# Fitting a nanobody to a bacterial HNH endonuclease

A tryptophan is the most distinctive residue at this site on the target, a bacterial HNH endonuclease. It sits on a helix, near some charged residues and a stretch rich in alanine and glutamine. The binder is a nanobody, and numbering is sequential along each chain.

Target sequence: MEAALQRRVWRRADGRCEYCHLPQAGSQAAFEIDHIVARHHHGRTVPGNLALSCAVCNGYKGPNLTGRDPRSGKITPLFHPRRHKWSYHFRYEGGTRIGRTVIGRTTVGVLRINHP

Starting nanobody: QVQLVESGGGVVQPGRSLRLSCAASGSISSLYFIGWYRQAPGKQRELVASINIKFDVPNYADSVKGRFTISRDNSKNTMYLQMNSLKPEDTAVYYCYAQRAISSSGRYTLVDNYWGQGTQVTVSS

Predicted structure:
Amino acid sequence: MEAALQRRVWRRADGRCEYCHLPQAGSQAAFEIDHIVARHHHGRTVPGNLALSCAVCNGYKGPNLTGRDPRSGKITPLFHPRRHKWSYHFRYEGGTRIGRTVIGRTTVGVLRINHP
Amino acid sequence: QVQLVESGGGVVQPGRSLRLSCAASGSISSLYFIGWYRQAPGKQRELVASINIKFDVPNYADSVKGRFTISRDNSKNTMYLQMNSLKPEDTAVYYCYAQRAISSSGRYTLVDNYWGQGTQVTVSS
């Protein structure tokens, strides 16, 4: 991945994981640039398919694009940092990220966003 | 070991500027993040600005965006915080901060945190 593209992704993320909004500052692991559609699923290395991700979100997401909503059981797309608005799908309750929608709840569950 | 030495603190009037410096020495080749934190009396230490060294991308707290600028001089192993349009709310001890990483299988693990001794910035009329 070209350095200019990496700088763009880091700058765009404003120092936060784009899935859970965890700040990089004070983190125990370096954040990584995630392919939203994984490369082995033929995801392209372009700004529209990249997001900055904390180690936890990156690890639990893996190549997954969907999950099961814990409330309804319905198979649901995960939050997409380039297509979805974070505040529509999530809110804060103290330090906890709460899923507000089917996508939000599914993403919290699959990515283990509130796991210690 | 990494040593961080801050300088440039002082007492200034609101609206004025200060420039903080942080000189880094020792085993600095594996540093991954460098930046500034501050702590006001009775408050928790908070991030002010940081740079991811690998990508040279700065990040700022919302309270200082547009007023503060973090930069580096790699030839001197020195980081700077230019603080413009200072407000009384910026009064705090400012700490230089660095975080070292090790690489394993193409992943970076953040392992060590280093702190300077702090430099006092006081903004009062």
């Amino acid at each position: 991945m070209e350095a200019a593209l990496q700088r763009r992704v880091w700058r765009r993320a404003d120092g936060r994981c784009e899935y859970c909004h965890l700040p990089q500052a004070g983190s125990q692991a370096a954040f990584e640039i995630d392919h939203i559609v994984a490369r082995h699923h033929h995801g392209r290395t372009v700004p529209g398919n990249l997001a900055l991700s904390c180690a936890v979100c990156n690890g639990y997401k893996g190549p997954n694009l969907t999950g099961r909503d814990p409330r309804s059981g319905k198979i649901t797309p995960l939050f997409h940092p380039r297509r979805h608005k974070w505040s529509y799908h999530f809110r804060y309750e103290g330090g906890t990220r709460i899923g507000r929608t089917v996508i939000g709840r599914t993403t919290v569950g699959v990515l283990r966003i509130n796991h210690p | 070991q990494v040593q961080l030495v801050e300088s440039g603190g002082g007492v200034v009037q609101p609206g004025r500027s200060l420039r903080l410096s942080c000189a880094a020495s020792g085993s600095i080749s594996s540093l991954y993040f460098i930046g500034w934190y501050r702590q006001a009396p009775g408050k928790q230490r908070e991030l002010v600005a940081s740079i991811n060294i690998k990508f040279d991308v700065p990040n700022y707290a919302d309270s200082v965006k547009g007023r503060f600028t973090i930069s580096r001089d790699n030839s001197k192993n020195t980081m700077y915080l230019q603080m413009n349009s200072l407000k009384p709310e910026d009064t705090a001890v400012y700490y230089c901060y660095a975080q070292r990483a090790i690489s394993s299988s193409g992943r970076y693990t953040l392992v060590d945190n280093y702190w300077g001794q702090g430099t006092q910035v006081t903004v009062s009329s």

All structures and outcomes here are computed predictions about the interface, not measurements.

## Tyr32Phe/Phe55Ser

The binder's Tyr32, in CDR1, rests against target Ala30, and its Phe55, in CDR2, lies on target Gln6 and Trp10. The predicted interface with Tyr32Phe/Phe55Ser is likely worse than that of the starting design. No reliable pose emerges. Losing the ring at 55 seems more drastic than losing a hydroxyl at 32, but this variant cannot separate them.

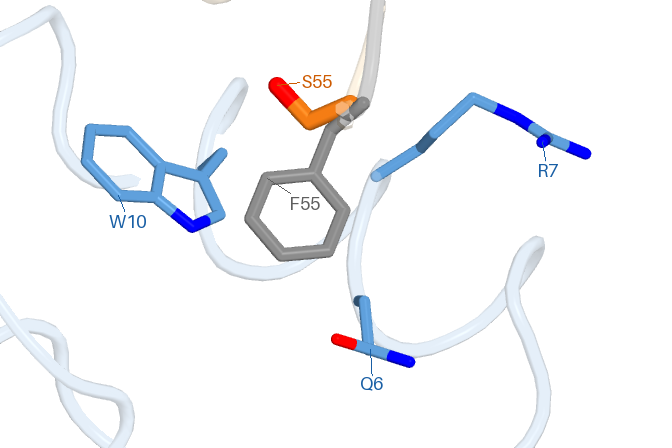
Phe55Ser laid onto the earlier pose, with the old side chain gray, the new one orange, and target Gln6, Arg7 and Trp10 blue. Throughout, dashed lines are the polar contacts of just the one model drawn; the text counts only contacts that most of the models share.

## Val111Leu

The binder's Val111, in CDR3, makes no consistent contact with the target. Val111Leu looks, in the prediction, like a worse binder than the starting design. Its placement is uncertain, so contacts cannot explain the loss.

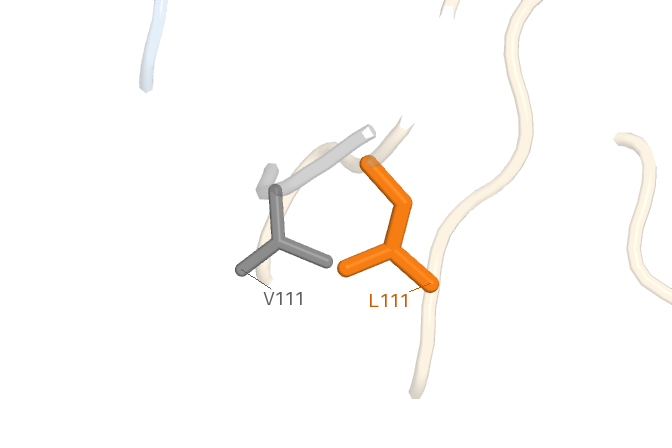
Val111Leu, with no target residue close enough to draw.

## Phe33Tyr/Phe55Leu/Arg107Gln

The binder's Phe33, in CDR1, touches target Trp10 and Gln24, and Phe55 touches Gln6 and Trp10. Its Arg107, in CDR3, forms a salt bridge with target Glu32. Introduced together, the three changes produce a predicted loss in binding. There is no dependable pose, and the added hydroxyl, missing ring or missing charge could each contribute.

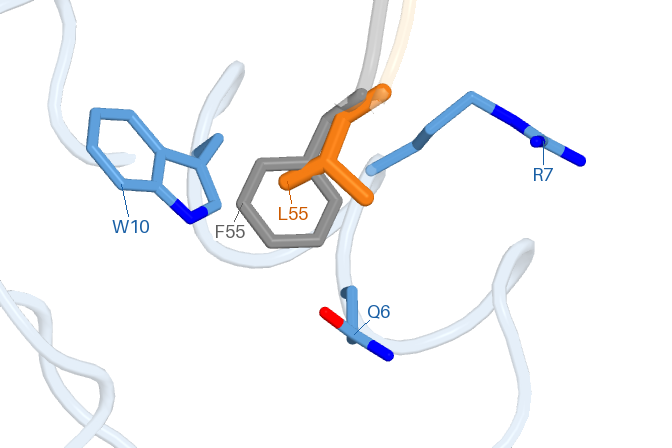
Phe55Leu beside target Gln6, Arg7 and Trp10.

## Asn52Gln

The binder's Asn52, in CDR2, only grazes target Trp10. With Asn52Gln, the modelled interface is likely poorer than that of the starting design, which remains the best so far. The pose is unresolved; perhaps the longer, more flexible amide fits badly beside the indole.

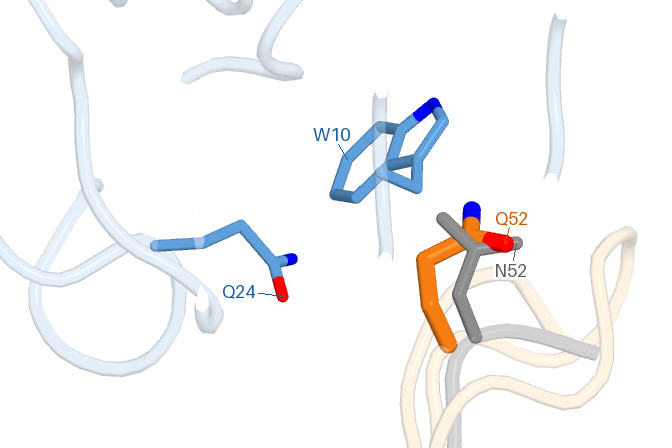
Asn52Gln beside target Trp10 and Gln24.

## Asn113Thr

The binder's Asn113, late in CDR3, has no lasting contact with the target. Asn113Thr is predicted to bind better than the starting design and is carried forward. Threonine makes no steady contact either, and binder Gln99 loses its hydrogen bond to the backbone of target Ser27. The contacts do not explain this gain.

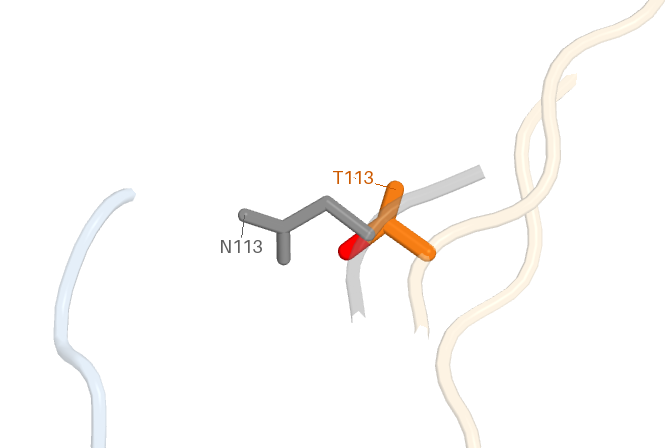
Asn113Thr, with no target residue within drawing distance.

## Phe33Leu/Asn52His

The binder's Phe33 leans on target Trp10 and Gln24, while Asn52 hardly reaches Trp10. Added to the best design so far, Phe33Leu/Asn52His produces a computed gain in binding, and both changes stay.

The pose shifts: His52 now lies against Trp10, and Leu33 against target Gln24 and Ala25. In the binder's framework, Tyr37 hydrogen-bonds to the Ala25 backbone and Leu47 meets target Pro23. Binder Asn59 bonds to the backbone of target Asp14, and binder Asp62 no longer sits close to that like charge, though some packing on target Arg7 and Glu32 goes. Histidine plausibly takes over the tryptophan while the smaller leucine lets the nanobody reseat, but neither earns the credit alone.

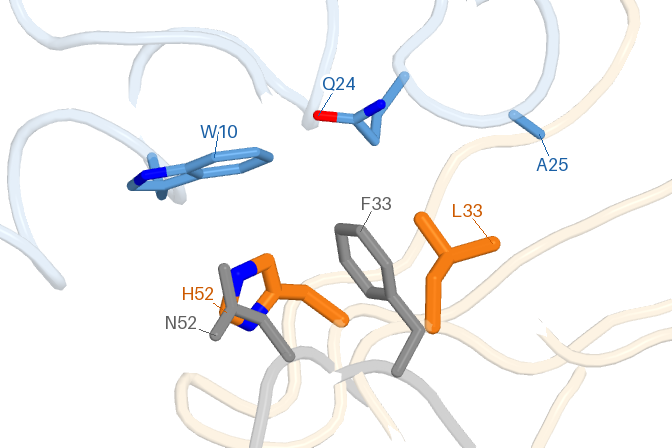
Phe33Leu/Asn52His with target Trp10, Gln24 and Ala25.

## Gln99His/Tyr108Arg

In the current model, the binder's CDR3 residue Gln99 again hydrogen-bonds to the backbone of target Ser27, while Tyr108 brushes target Ala30. The predicted interface with Gln99His/Tyr108Arg is likely worse than that of the best design so far.

His99 bonds to the backbone of target Ala25, and Arg108 to that of target Ala55. However, binder Tyr37 loses its own bond to Ala25, Leu33 leaves that alanine, and Leu47 leaves Pro23. The new bonds may not repay what they displace.

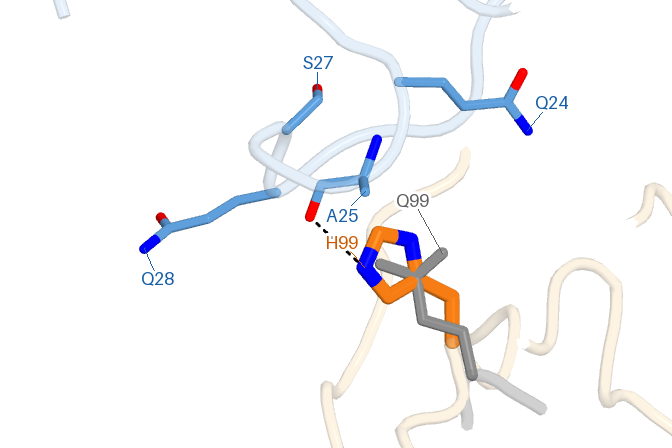
Gln99His with target Gln24, Ala25, Ser27 and Gln28.

## Phe55Val

The binder's Phe55 now spans Gln6, Arg7 and Trp10 on the target helix. Phe55Val is modelled as a much worse binder than the best design so far. No convincing pose remains. This single change isolates position 55 and suggests that a short, branched side chain cannot cover the surface that the broad ring does.

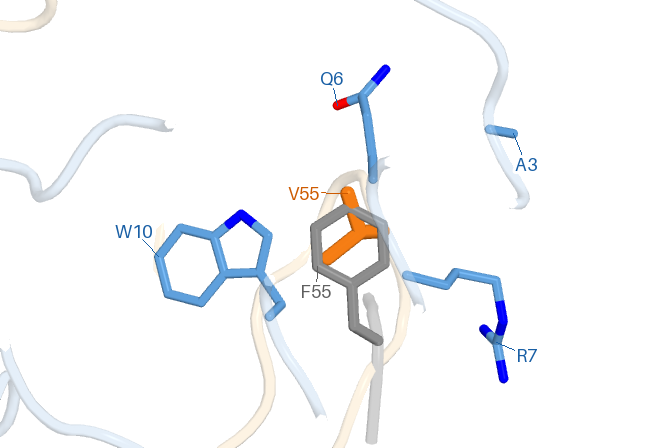
Phe55Val with target Ala3, Gln6, Arg7 and Trp10.

## Leu33Ile/His52Phe/Ser104Gly

The binder's Leu33 contacts target Gln24 and Ala25, His52 contacts target Trp10, and Ser104 in CDR3 has no regular partner. Introduced into the best design so far, these changes produce a large predicted loss in binding. Without a trustworthy pose the cause is open, though branching near the backbone at 33 or a larger, nonpolar ring at 52 could disturb the fit.

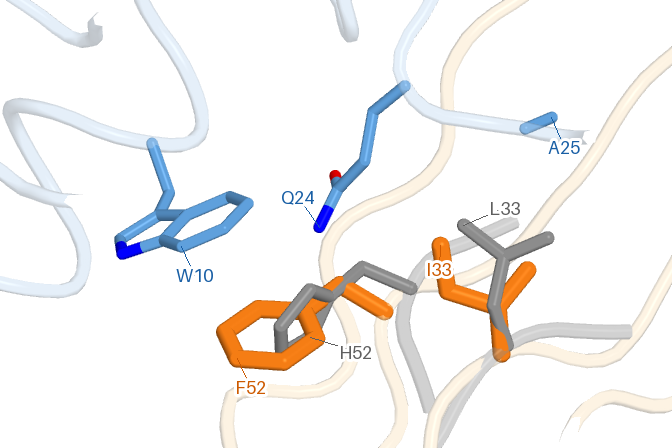
Leu33Ile and His52Phe with target Trp10, Gln24 and Ala25.

## Phe55Asp/Leu110Val/Thr113Ile

The binder's Phe55 covers the target helix, Leu110 in CDR3 lies along target Gln28, Ala29 and Ala30, and Thr113 has no stable contact. With all three replaced, the computed interface is likely far worse than that of the best design so far. The variant cannot be placed with confidence. A small, charged aspartate probably substitutes poorly for the ring, although the other changes may add to the loss.

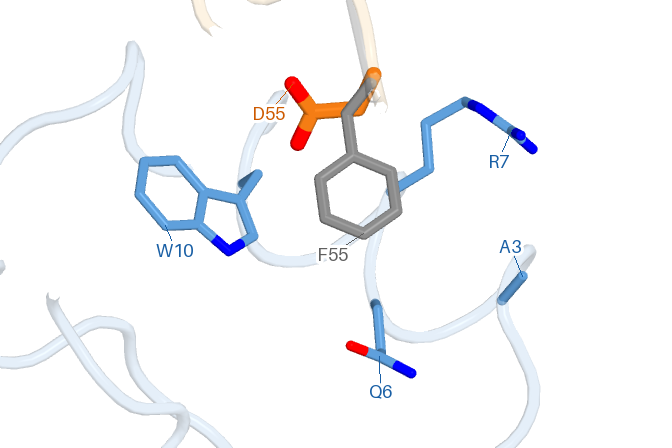
Phe55Asp laid onto the earlier pose, with target Ala3, Gln6, Arg7 and Trp10.

## Ser50Gly/His52Phe/Leu110Ile

The binder's Ser50, in CDR2, skims target Ala25, while His52 meets target Trp10 and Leu110 meets Gln28 through Ala30. In the prediction, this variant looks like a far weaker binder than the best design so far.

Gly50 and Phe52 keep the old contacts, and Ile110 loses only Gln28, which hardly explains so large a drop. Both variants containing His52Phe fare badly, hinting that histidine's size or polarity matters, but neither isolates it.

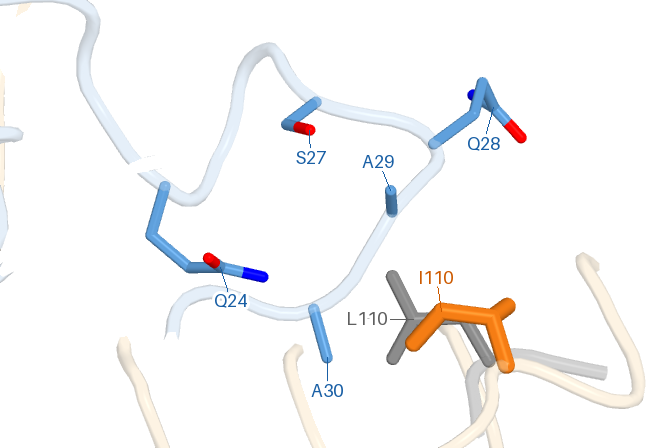
Leu110Ile with target Gln24, Ser27, Gln28, Ala29 and Ala30.

## Asn59Lys

The binder's Asn59, in CDR2, hydrogen-bonds to the backbone of target Asp14. Placed in the best design so far, Asn59Lys brings an expected loss in binding.

Lysine keeps that bond and adds a salt bridge to Asp14, but also puts positive charge near target Arg16. The pose shifts, gaining some packing while breaking the binder's Tyr37 bond to Ala25, Tyr60 backbone bond to Arg16 and Leu47 contact with Pro23. Repulsion and rearrangement probably outweigh the salt bridge.

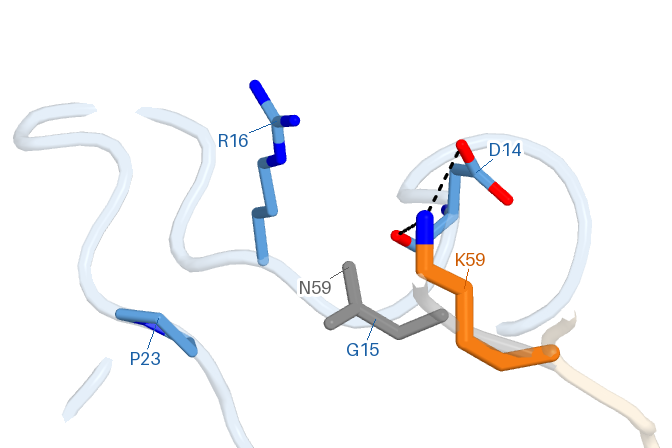
Asn59Lys with target Asp14, Gly15, Arg16 and Pro23.

## Tyr32Val/Tyr97Asp

The binder's Tyr32 hydrogen-bonds to target Gln24 and presses against it and Ala30. Its Tyr97, in CDR3, covers target Ala25 and bonds to that residue's backbone. The modelled interface with Tyr32Val/Tyr97Asp is likely much poorer than that of the best design so far. No clear pose results; presumably these short replacements cannot supply a tyrosine's combination of ring surface and distant hydroxyl.

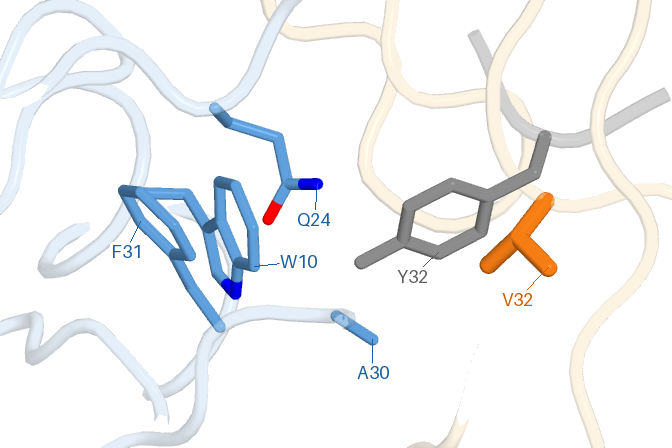
Tyr32Val with target Trp10, Gln24, Ala30 and Phe31.

## Ile53Val/Ser104Gly/Val111Leu

The binder's Ile53 in CDR2, and Ser104 and Val111 in CDR3, all lack persistent target contacts. This variant is predicted to be a better binder than the best design so far, and all three changes are kept.

Leu111 now lies along target Gln28, Ala29 and Ala30 and pairs its backbone with that of Gln28, largely taking over from binder Leu110. Binder Tyr108 gains packing on target Glu32 and Ala55, and Tyr37 on Ala25. CDR3 appears to slip by one residue. Val111Leu alone was unfavorable in the starting design, so any benefit probably depends on its companions or on earlier changes.

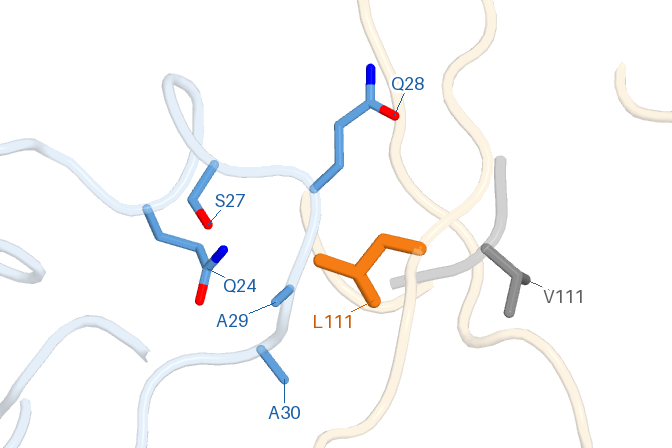
Val111Leu, with the old binder laid onto the new pose, beside target Gln24 and Ser27 through Ala30.

## Val57Met

The binder's Val57, in CDR2, nestles among target Trp10, Arg11 and Asp14. Introduced into the best design so far, Val57Met produces a large computed loss in binding. Methionine keeps Trp10 and Arg11 but trades Asp14 for Arg7. Binder Tyr37 and Tyr97 lose their packing on Ala25, and Leu47 on Pro23, suggesting that the longer side chain levers that patch away.

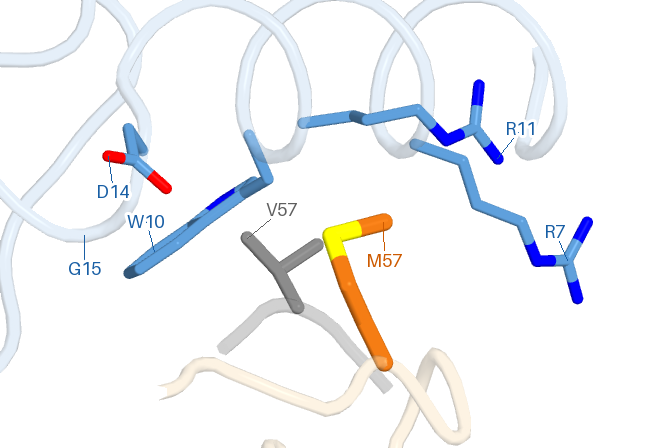
Val57Met with target Arg7, Trp10, Arg11, Asp14 and Gly15.

## What this target wants from a binder

The best design overall carries Phe33Leu/Asn52His/Ile53Val/Ser104Gly/Val111Leu/Asn113Thr. Its interface is confidently modelled, and it is predicted to bind far better than the start.

Final sequence: QVQLVESGGGVVQPGRSLRLSCAASGSISSLYLIGWYRQAPGKQRELVASIHVKFDVPNYADSVKGRFTISRDNSKNTMYLQMNSLKPEDTAVYYCYAQRAISGSGRYTLLDTYWGQGTQVTVSS

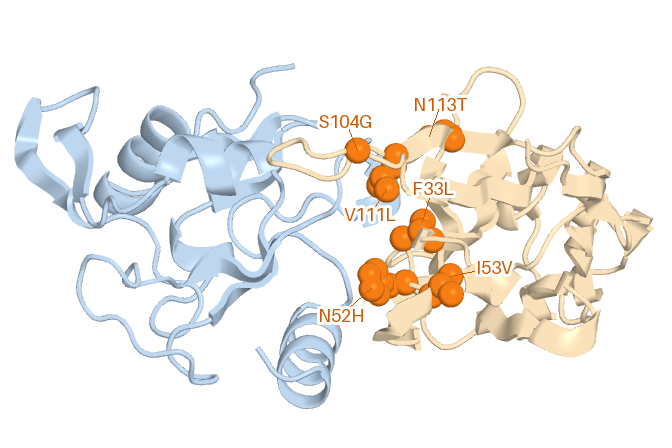
The final complex, with the target pale blue, the binder pale orange and side chains that differ from the start as orange spheres.

Around target Trp10, the predictions favor a broad aromatic ring at binder position 55, a compact valine at 57, and histidine at 52 paired with leucine at 33. Against target Pro23 through Ala25, they favor that leucine, Leu47, and tyrosines at 32, 37 and 97 that both pack and hydrogen-bond.

In CDR3, they favor backbone pairing from Thr109 and Leu111 to target Ala30 and Gln28, with the leucine covering that loop. Alongside, binder Gln99 bonds to the target's Ser27 backbone, Arg107 pairs with Glu32, and Tyr108 bonds to Asn58 and the Gly59 backbone.

The predictions argue against shrinking 55, lengthening 57 or putting lysine at 59, near target Arg16. They also disfavor glutamine at 52 and, from combined changes only, phenylalanine there or removal of tyrosines 32 and 97. A new contact is a poor trade in these models when it loosens the hold on target Pro23 and Ala25.